User: The target is the Cupin type-2 domain-containing protein from Veillonella seminalis.
Target sequence: MANNIQELTNKEVQTVAVDKQADVKDLNSISAFPVGEFNKDYAQYFSGKSWLAPLNNEEVGIHNVTFEPTSRNDWHVHHGAGQILVVVGGKGWYQEAGKPAQALATGDVVYIAPEIKHWHGATADSYFSHLAMTVHKEGVSVTWMEPVTDAEYKDLKWEHK
Starting binder, a nanobody numbered sequentially along the chain: QVQLVESGGGLVQAGGSLRLSCAVSGRTDSIKAFGWFRQAPGKEREFVAGITWSGRMSYVADSAKGRFTISRDNAKNSVYLQMDSLKPEDTALYYCAASLKDPAYGFDPEAFYNYWGQGTQVTVSS

The predicted pose of the binder on its target:
Amino acid sequence: MANNIQELTNKEVQTVAVDKQADVKDLNSISAFPVGEFNKDYAQYFSGKSWLAPLNNEEVGIHNVTFEPTSRNDWHVHHGAGQILVVVGGKGWYQEAGKPAQALATGDVVYIAPEIKHWHGATADSYFSHLAMTVHKEGVSVTWMEPVTDAEYKDLKWEHK
Amino acid sequence: QVQLVESGGGLVQAGGSLRLSCAVSGRTDSIKAFGWFRQAPGKEREFVAGITWSGRMSYVADSAKGRFTISRDNAKNSVYLQMDSLKPEDTALYYCAASLKDPAYGFDPEAFYNYWGQGTQVTVSS
């Protein structure tokens, strides 16, 4: 009763440090957007836990995607349409194959062109939450590839400019 | 509750066509997406095609692209798979499936679907 009202009225812009065993209260403070439910449907394509909140399902599909620290998706490609990420909380990574990883922070916007092999996810010491936007049209799909290994991940040095 | 009943399977010669239907009943107002899967003897079940309730987003697996078309008729609560240029490799039990969620990362994973039909057999002879 009172807890849900208090959580709805708390509008924190600062990054919240997240315990490795995420608390629901900590998750709700990551951004102004809902965290949604555990991502059971696509969990096989993630190293670590993530949550999905559907925000729009009309012409542009919009989901808020939240990652616990170290959590990340596998390498993958979007077909038919690109994807836009809008970072709404925490610190994360985006990397295209063959390029250095890019540090992401709240307010960053990333356009991912179709057919570009990439991954994204949280830093080792922060949650990460971003909106994912994709045009709904015929022929839109995702091809999932290999996991991002711990060896690849642990060498990343976060420096946001 | 949602129930799915497939029909339209049968025996057809290579190069022929079939149209599968999936009749959807129950609480259809909660459904957000549909998919077709198939399982050949001795193989794992595989994704064939998917479509959102709105029809705005759809996808056909590479093995069937250009030959199969997924569509839906919301007035009849039905989903269709038009299969053209059939090959013996298309022989399988075909399943209709429905999801209560938008396909955030595509239609492929079986875990995305909440309801499954019993399947309809398609047999393509040489």
Every structure and outcome we discuss is a computer prediction; none has been measured in an assay. The first trial is A104H, in CDR3. How does it compare with the starting design?

Reply: A104H is expected to be a far weaker binder, so the starting design remains the current lead. In that lead, the binder's Ala104 makes a backbone hydrogen bond to the target's Tyr42 and rests its small side chain against the target's His63. With His104, the model no longer settles on a dependable binding pose. A likely reason is size: the imidazole ring needs much more room than alanine's methyl group.

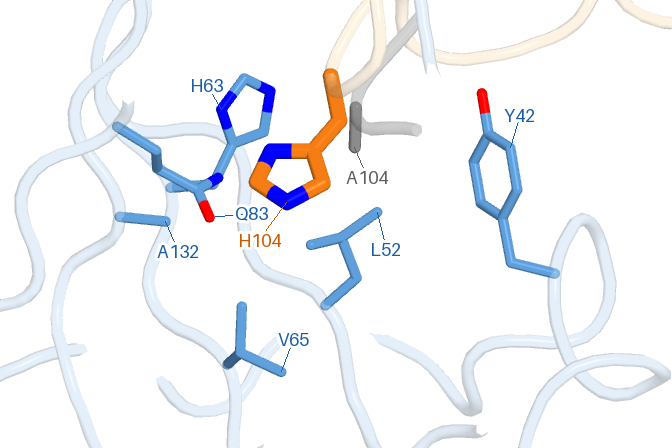
A104H, with the old side chain in gray, the new one in orange and the target's residues, including Tyr42, Leu52 and His63, in blue. Throughout, dashed lines are the polar contacts of just the one model drawn; some don't hold up in repeat predictions, and the text doesn't count them.

User: The next trial is Y105F, one residue along in CDR3. It removes only a hydroxyl group. What happens?

Reply: Hardly anything: Y105F is expected to bind about as well as the current lead, which stays in place. Tyr105 has a backbone hydrogen bond to the target's Tyr42, and its ring lies against the target's Tyr42, Phe46, Leu52 and Trp144. Phe105 keeps the backbone bond and most of that contact, exchanging Phe46 for Val65. The aromatic ring probably matters more here than the hydroxyl, which makes no modelled hydrogen bond to the target.

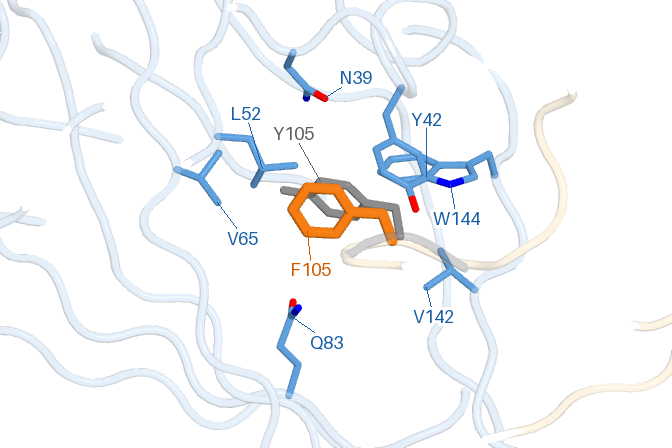
Y105F beside the target's Tyr42, Leu52, Val65 and Trp144.

User: Now M57Q, in CDR2. A flexible, nonpolar side chain gives way to a polar one of similar length. Does that help or hurt?

Reply: It helps. M57Q is expected to be a stronger binder and becomes the current lead. Met57 lies against the target's His136, Lys137 and Val140. Gln57 keeps the contact with His136, and its side chain gains a hydrogen bond to the backbone of Val140. Elsewhere, the binder's Arg56 now touches the target's Glu58 and its Phe112 touches Asp41, while its Asp102 loses a hydrogen bond to Asn57. The gain plausibly comes from a polar side chain meeting a polar stretch of backbone.

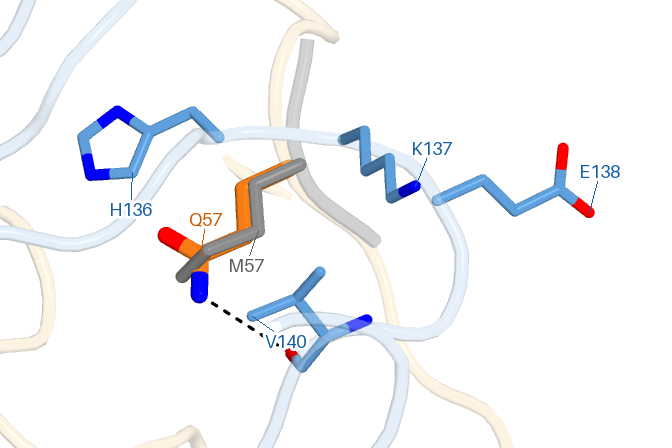
M57Q beside the target's His136, Lys137 and Val140.

User: Building on the lead with Gln57, the next trial is a pair in CDR3: Y105N + P109V. How does the double edit fare?

Reply: The pair is expected to be a far weaker binder, and the current lead is kept. Before the edits, Tyr105 fills a largely aromatic and nonpolar area around the target's Tyr42, Phe46, Leu52 and Trp144, while Pro109 sits against the target's Tyr42 and Tyr45. Afterward, neither position has a contact that can be trusted, because the pose itself is uncertain. Replacing an aromatic ring with a small polar side chain may well contribute, but this trial cannot divide the blame between the two edits.

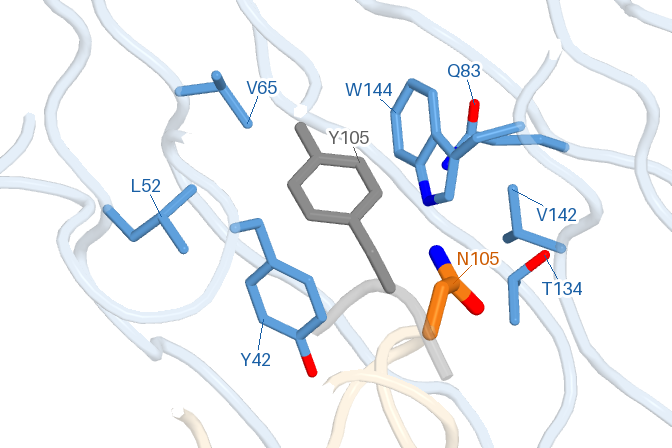
Y105N, laid onto the earlier design's pose, near the target's Tyr42, Leu52 and Trp144.

User: A104H comes up again, this time on the lead that carries Gln57. Does the new background change the answer?

Reply: It softens the loss without reversing it. A104H is expected to be a weaker binder than the current lead, which holds its place. This time the pose survives, and His104 touches the target's Leu52 and His63. However, the backbone hydrogen bonds from binder residues 104 and 105 to the target's Tyr42 are both gone, as is Phe112's contact with Asp41. New contacts around CDR2 don't make up the difference. The larger side chain may be displacing this part of the loop from Tyr42.

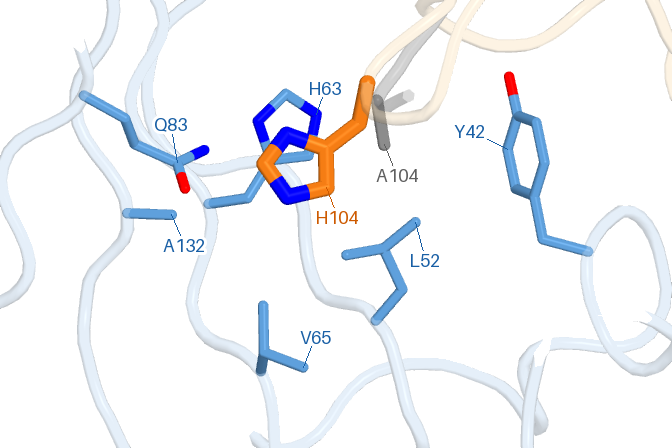
A104H on the lead with Gln57, near the target's Tyr42, Leu52 and His63.

User: Next is A111D, further along CDR3, which puts a negative charge where there was a methyl group. What is the result?

Reply: A111D is expected to be a far weaker binder, leaving the lead unchanged. Ala111 sits against the target's Asp41. Asp111 has no lasting contact with the target, and the whole pose shifts. The binder's Arg56 also loses its salt bridge with the target's Glu58 and its backbone pairing with Lys137. Repulsion between two negative charges, Asp111 and the target's Asp41, is a reasonable explanation.

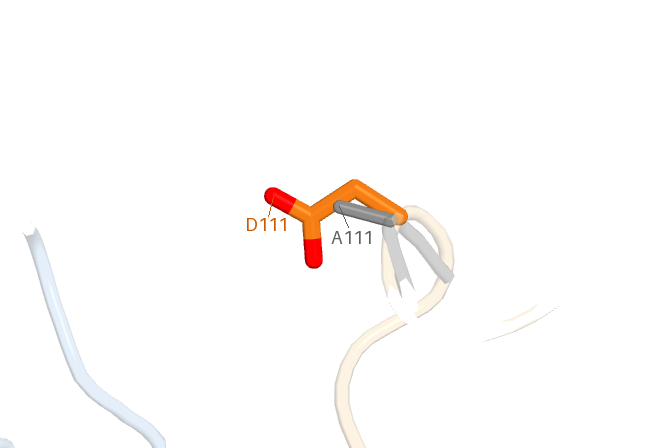
A111D, with the old binder laid onto the new pose; no target residue is close enough to be drawn.

User: What about G106E, which gives a CDR3 glycine a long, charged side chain?

Reply: This one is also expected to be a far weaker binder, and the lead stands. Gly106 contributes a backbone hydrogen bond to the target's Tyr42. Once Glu106 replaces it, the model offers no reliable pose. Glycine has no side chain to accommodate, so the added bulk and charge are probably hard to fit so close to the target.

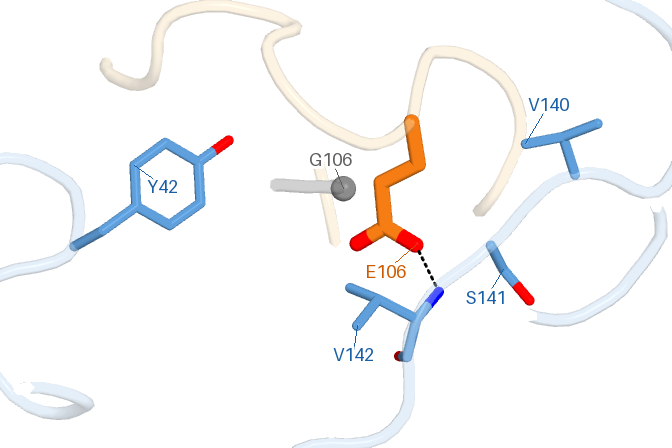
G106E near the target's Tyr42, Val140 and Ser141.

User: Back at position 104, the next trial is A104Q. Glutamine is polar like histidine, but it has no ring. Does it do better?

Reply: Not well enough: A104Q is expected to be a weaker binder than the current lead, which is retained. On paper it gains contacts, since Gln104 touches the target's Leu52 and His63 and forms a hydrogen bond with His63. Yet residue 104 loses its backbone hydrogen bond to the target's Tyr42, just as it does with histidine. Both results fit a preference for a small residue here, with the new side-chain contacts failing to repay the lost backbone bond.

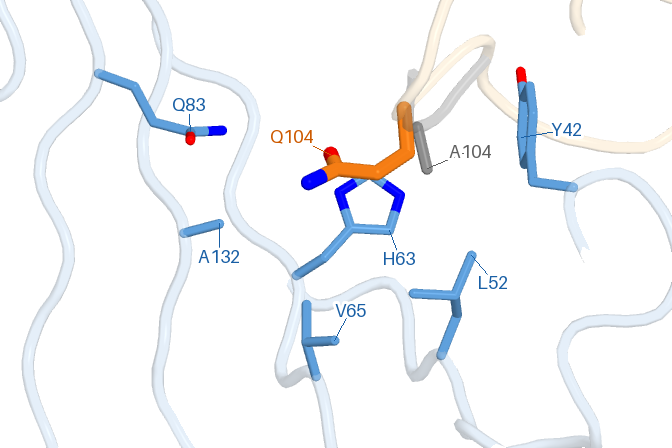
A104Q near the target's Tyr42, Leu52 and His63.

User: The next trial is Y105P, a single edit at the tyrosine position. How does proline do?

Reply: Y105P is expected to be a far weaker binder, so the lead is unchanged. Tyr105's backbone bond to the target's Tyr42 and its contacts with Phe46, Leu52 and Trp144 are replaced by no dependable pose at all. Proline is nonpolar but lacks an aromatic ring, which suggests that greasiness alone isn't enough at this position.

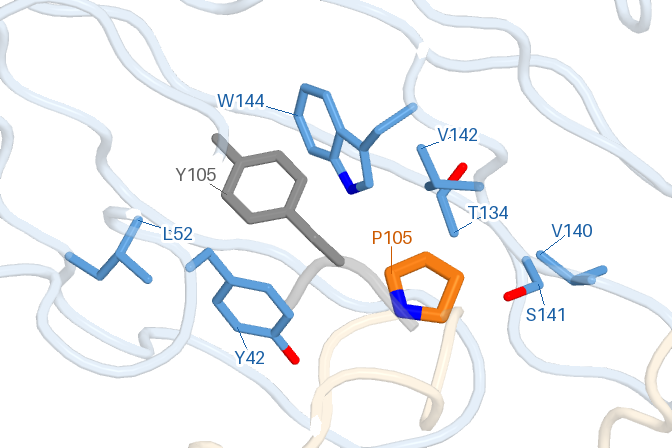
Y105P, laid onto the earlier design's pose, near the target's Tyr42, Leu52 and Trp144.

User: P103W is next. It places a large aromatic side chain in CDR3, just before Ala104. Is there room for it?

Reply: Apparently not. P103W is expected to be a far weaker binder, and the current lead survives. Pro103 has only slight contact with the target's Tyr42 and His63, yet with Trp103 the binding pose becomes unreliable. Tryptophan's bulk is the likeliest problem.

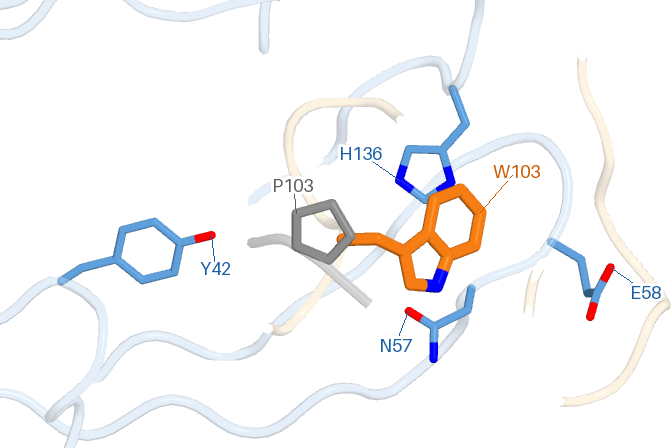
P103W near the target's Tyr42, Asn57 and His136.

User: And P103A, which makes the same position smaller?

Reply: P103A is expected to be a weaker binder too, though not by as much as the tryptophan edit, and the lead remains. Ala103 still grazes the target's Tyr42. Phe112 loses its contact with Asp41, while CDR2 gains several contacts, so the contact changes don't clearly explain the drop. One possibility is that proline's stiffness helps this loop hold its shape.

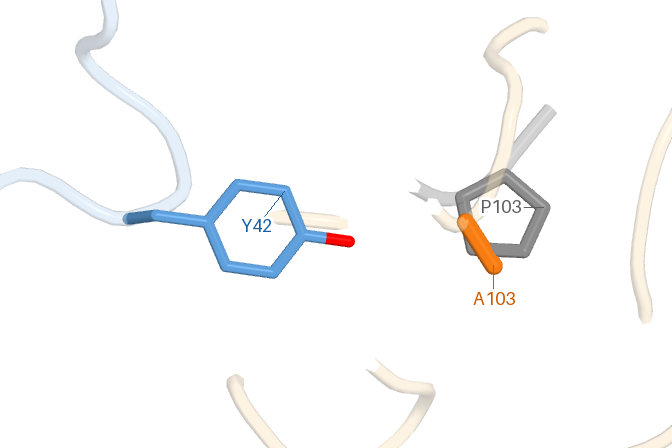
P103A beside the target's Tyr42.

User: Next is D102Y, trading a small, negatively charged CDR3 side chain for a large aromatic one. What does it do?

Reply: D102Y is expected to be a weaker binder, so it isn't carried forward. Asp102 sits against the target's Asn57, and Tyr102 does the same. The one loss listed is elsewhere, where Arg56 no longer touches the target's Glu58. That is thin evidence, and the contacts don't really account for the result.

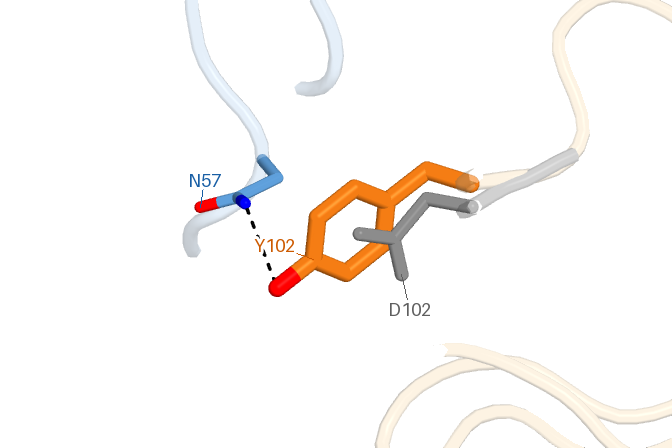
D102Y beside the target's Asn57.

User: The next trial is P109K, a single edit that puts a positive charge at the proline position. How does it turn out?

Reply: P109K is expected to be a far weaker binder, and the lead keeps its proline. Pro109 lies against the rings of the target's Tyr42 and Tyr45. No trustworthy pose remains with Lys109. A long, flexible, charged side chain is probably a poor substitute for a compact nonpolar one against those tyrosines.

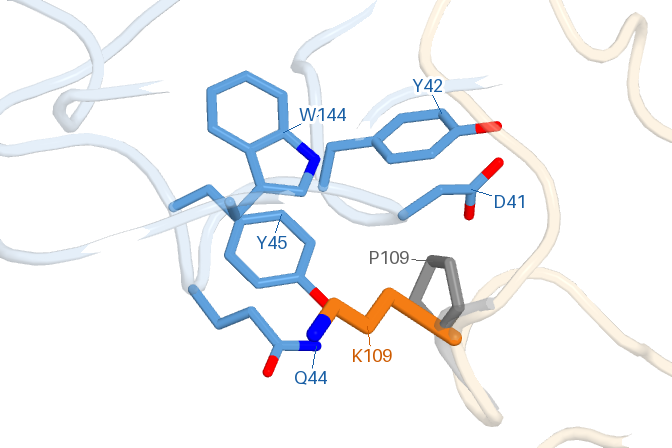
P109K, laid onto the earlier design's pose, near the target's Asp41, Tyr42 and Tyr45.

User: Another CDR3 pair follows: Y105G + A111V. What is the outcome?

Reply: Together they are expected to make a far weaker binder, so the lead doesn't change. Tyr105 starts with its aromatic contacts and backbone bond, and Ala111 with its contact to the target's Asp41; afterward the model gives no reliable pose. Losing the entire Tyr105 side chain could be enough to cause this, but A111V isn't tested separately.

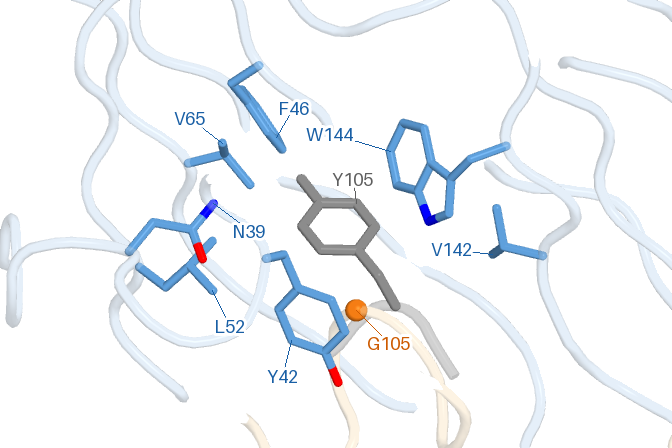
Y105G, laid onto the earlier design's pose, near the target's Tyr42, Phe46, Leu52 and Trp144.

User: K101R + N114D also pairs two CDR3 edits. One keeps a positive charge, and the other introduces a negative one. Where does that lead?

Reply: To a new current lead: the pair is expected to be a stronger binder. Lys101 already has a salt bridge with the target's Asp41. Arg101 keeps it and adds closer packing on Asp41, though it remains near the like-charged Lys40. Asn114 has no lasting contact with the target, whereas Asp114 forms a salt bridge with Lys40. Better charge matching is a sensible explanation, but the edits' separate shares are unknown.

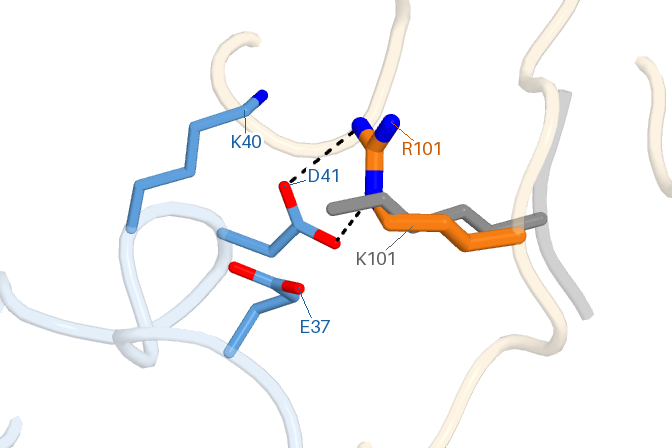
K101R near the target's Lys40 and Asp41.

User: On that lead, with Arg101 and Asp114 in place, the next trial is P103A + F112I. How does it perform?

Reply: The double edit is expected to be a far weaker binder, and the lead is kept. Pro103 only skims the target's Tyr42, while Phe112 rests against its Asp41. With both changed, no dependable pose is left. P103A alone caused a smaller loss on the previous lead, so F112I may add to the harm, perhaps through loss of the aromatic ring. The different background keeps that tentative.

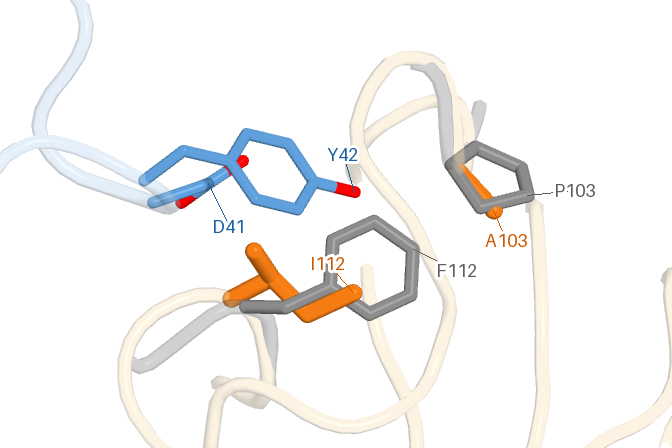
P103A + F112I, laid onto the earlier design's pose, near the target's Asp41 and Tyr42.

User: Now S54N, in CDR2, which exchanges one small polar side chain for a slightly longer one. What changes?

Reply: S54N is expected to be a stronger binder, and it takes over as the lead. Ser54 has no lasting contact with the target. Asn54's side chain forms a hydrogen bond to the backbone of the target's Asn57, and the neighboring Arg56 now also touches Glu59. The extra reach of asparagine probably lets a previously idle position take part.

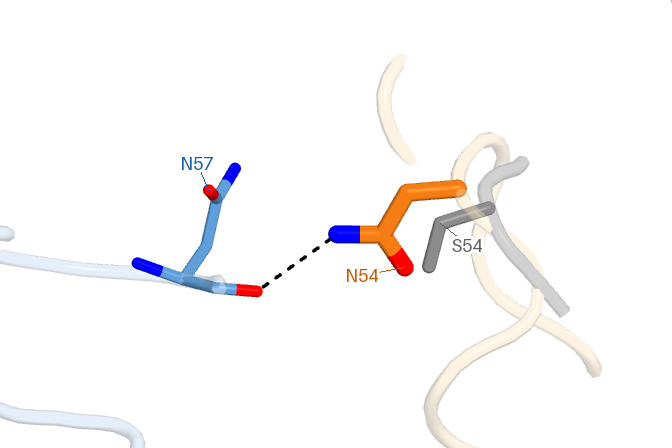
S54N beside the target's Asn57.

User: Which design is best overall, then, and what does this target want from a binder?

Reply: The best is the lead with S54N, M57Q, K101R and N114D, expected to be a far stronger binder than the starting design.
Final binder: QVQLVESGGGLVQAGGSLRLSCAVSGRTDSIKAFGWFRQAPGKEREFVAGITWNGRQSYVADSAKGRFTISRDNAKNSVYLQMDSLKPEDTALYYCAASLRDPAYGFDPEAFYDYWGQGTQVTVSS

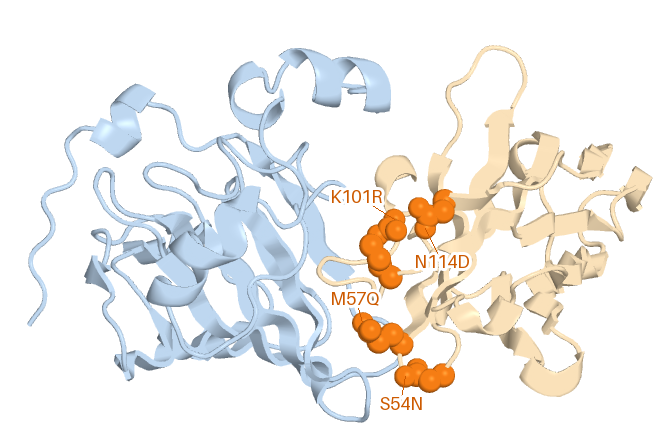
The whole final complex, with the target in pale blue, the binder in pale orange and the side chains that differ from the start as orange spheres.

The predictions favor a CDR3 that grips the target's Tyr42 through the backbones of residues 104, 105 and 106. Position 105 wants an aromatic ring: Phe matches Tyr, Pro fails alone, and Asn and Gly fail in pairs. Position 104 is best kept as small as Ala, since His and Gln both lose ground. Gly106 is best left alone, given the failure of Glu, the only alternative tried.

Around these, Pro103 outperforms both Trp and Ala. Pro109 suits the target's tyrosines better than Lys does; Val there was tried only alongside Y105N. At 111, avoid a negative charge near the target's Asp41. Keeping Asp102 and Phe112 also looks prudent, though the evidence on Phe112 comes from a pair.

At the edges, the target rewards polar and charged partners. Asn54 and Gln57 reach its backbone or His136, and Arg56, never varied, pairs with Glu58. Arg101 and Asp114 match Asp41 and Lys40, with their credit still shared. In short, the predictions favor a compact, aromatic center, well-matched polar groups around it, and no bulk or misplaced charge in the middle of CDR3.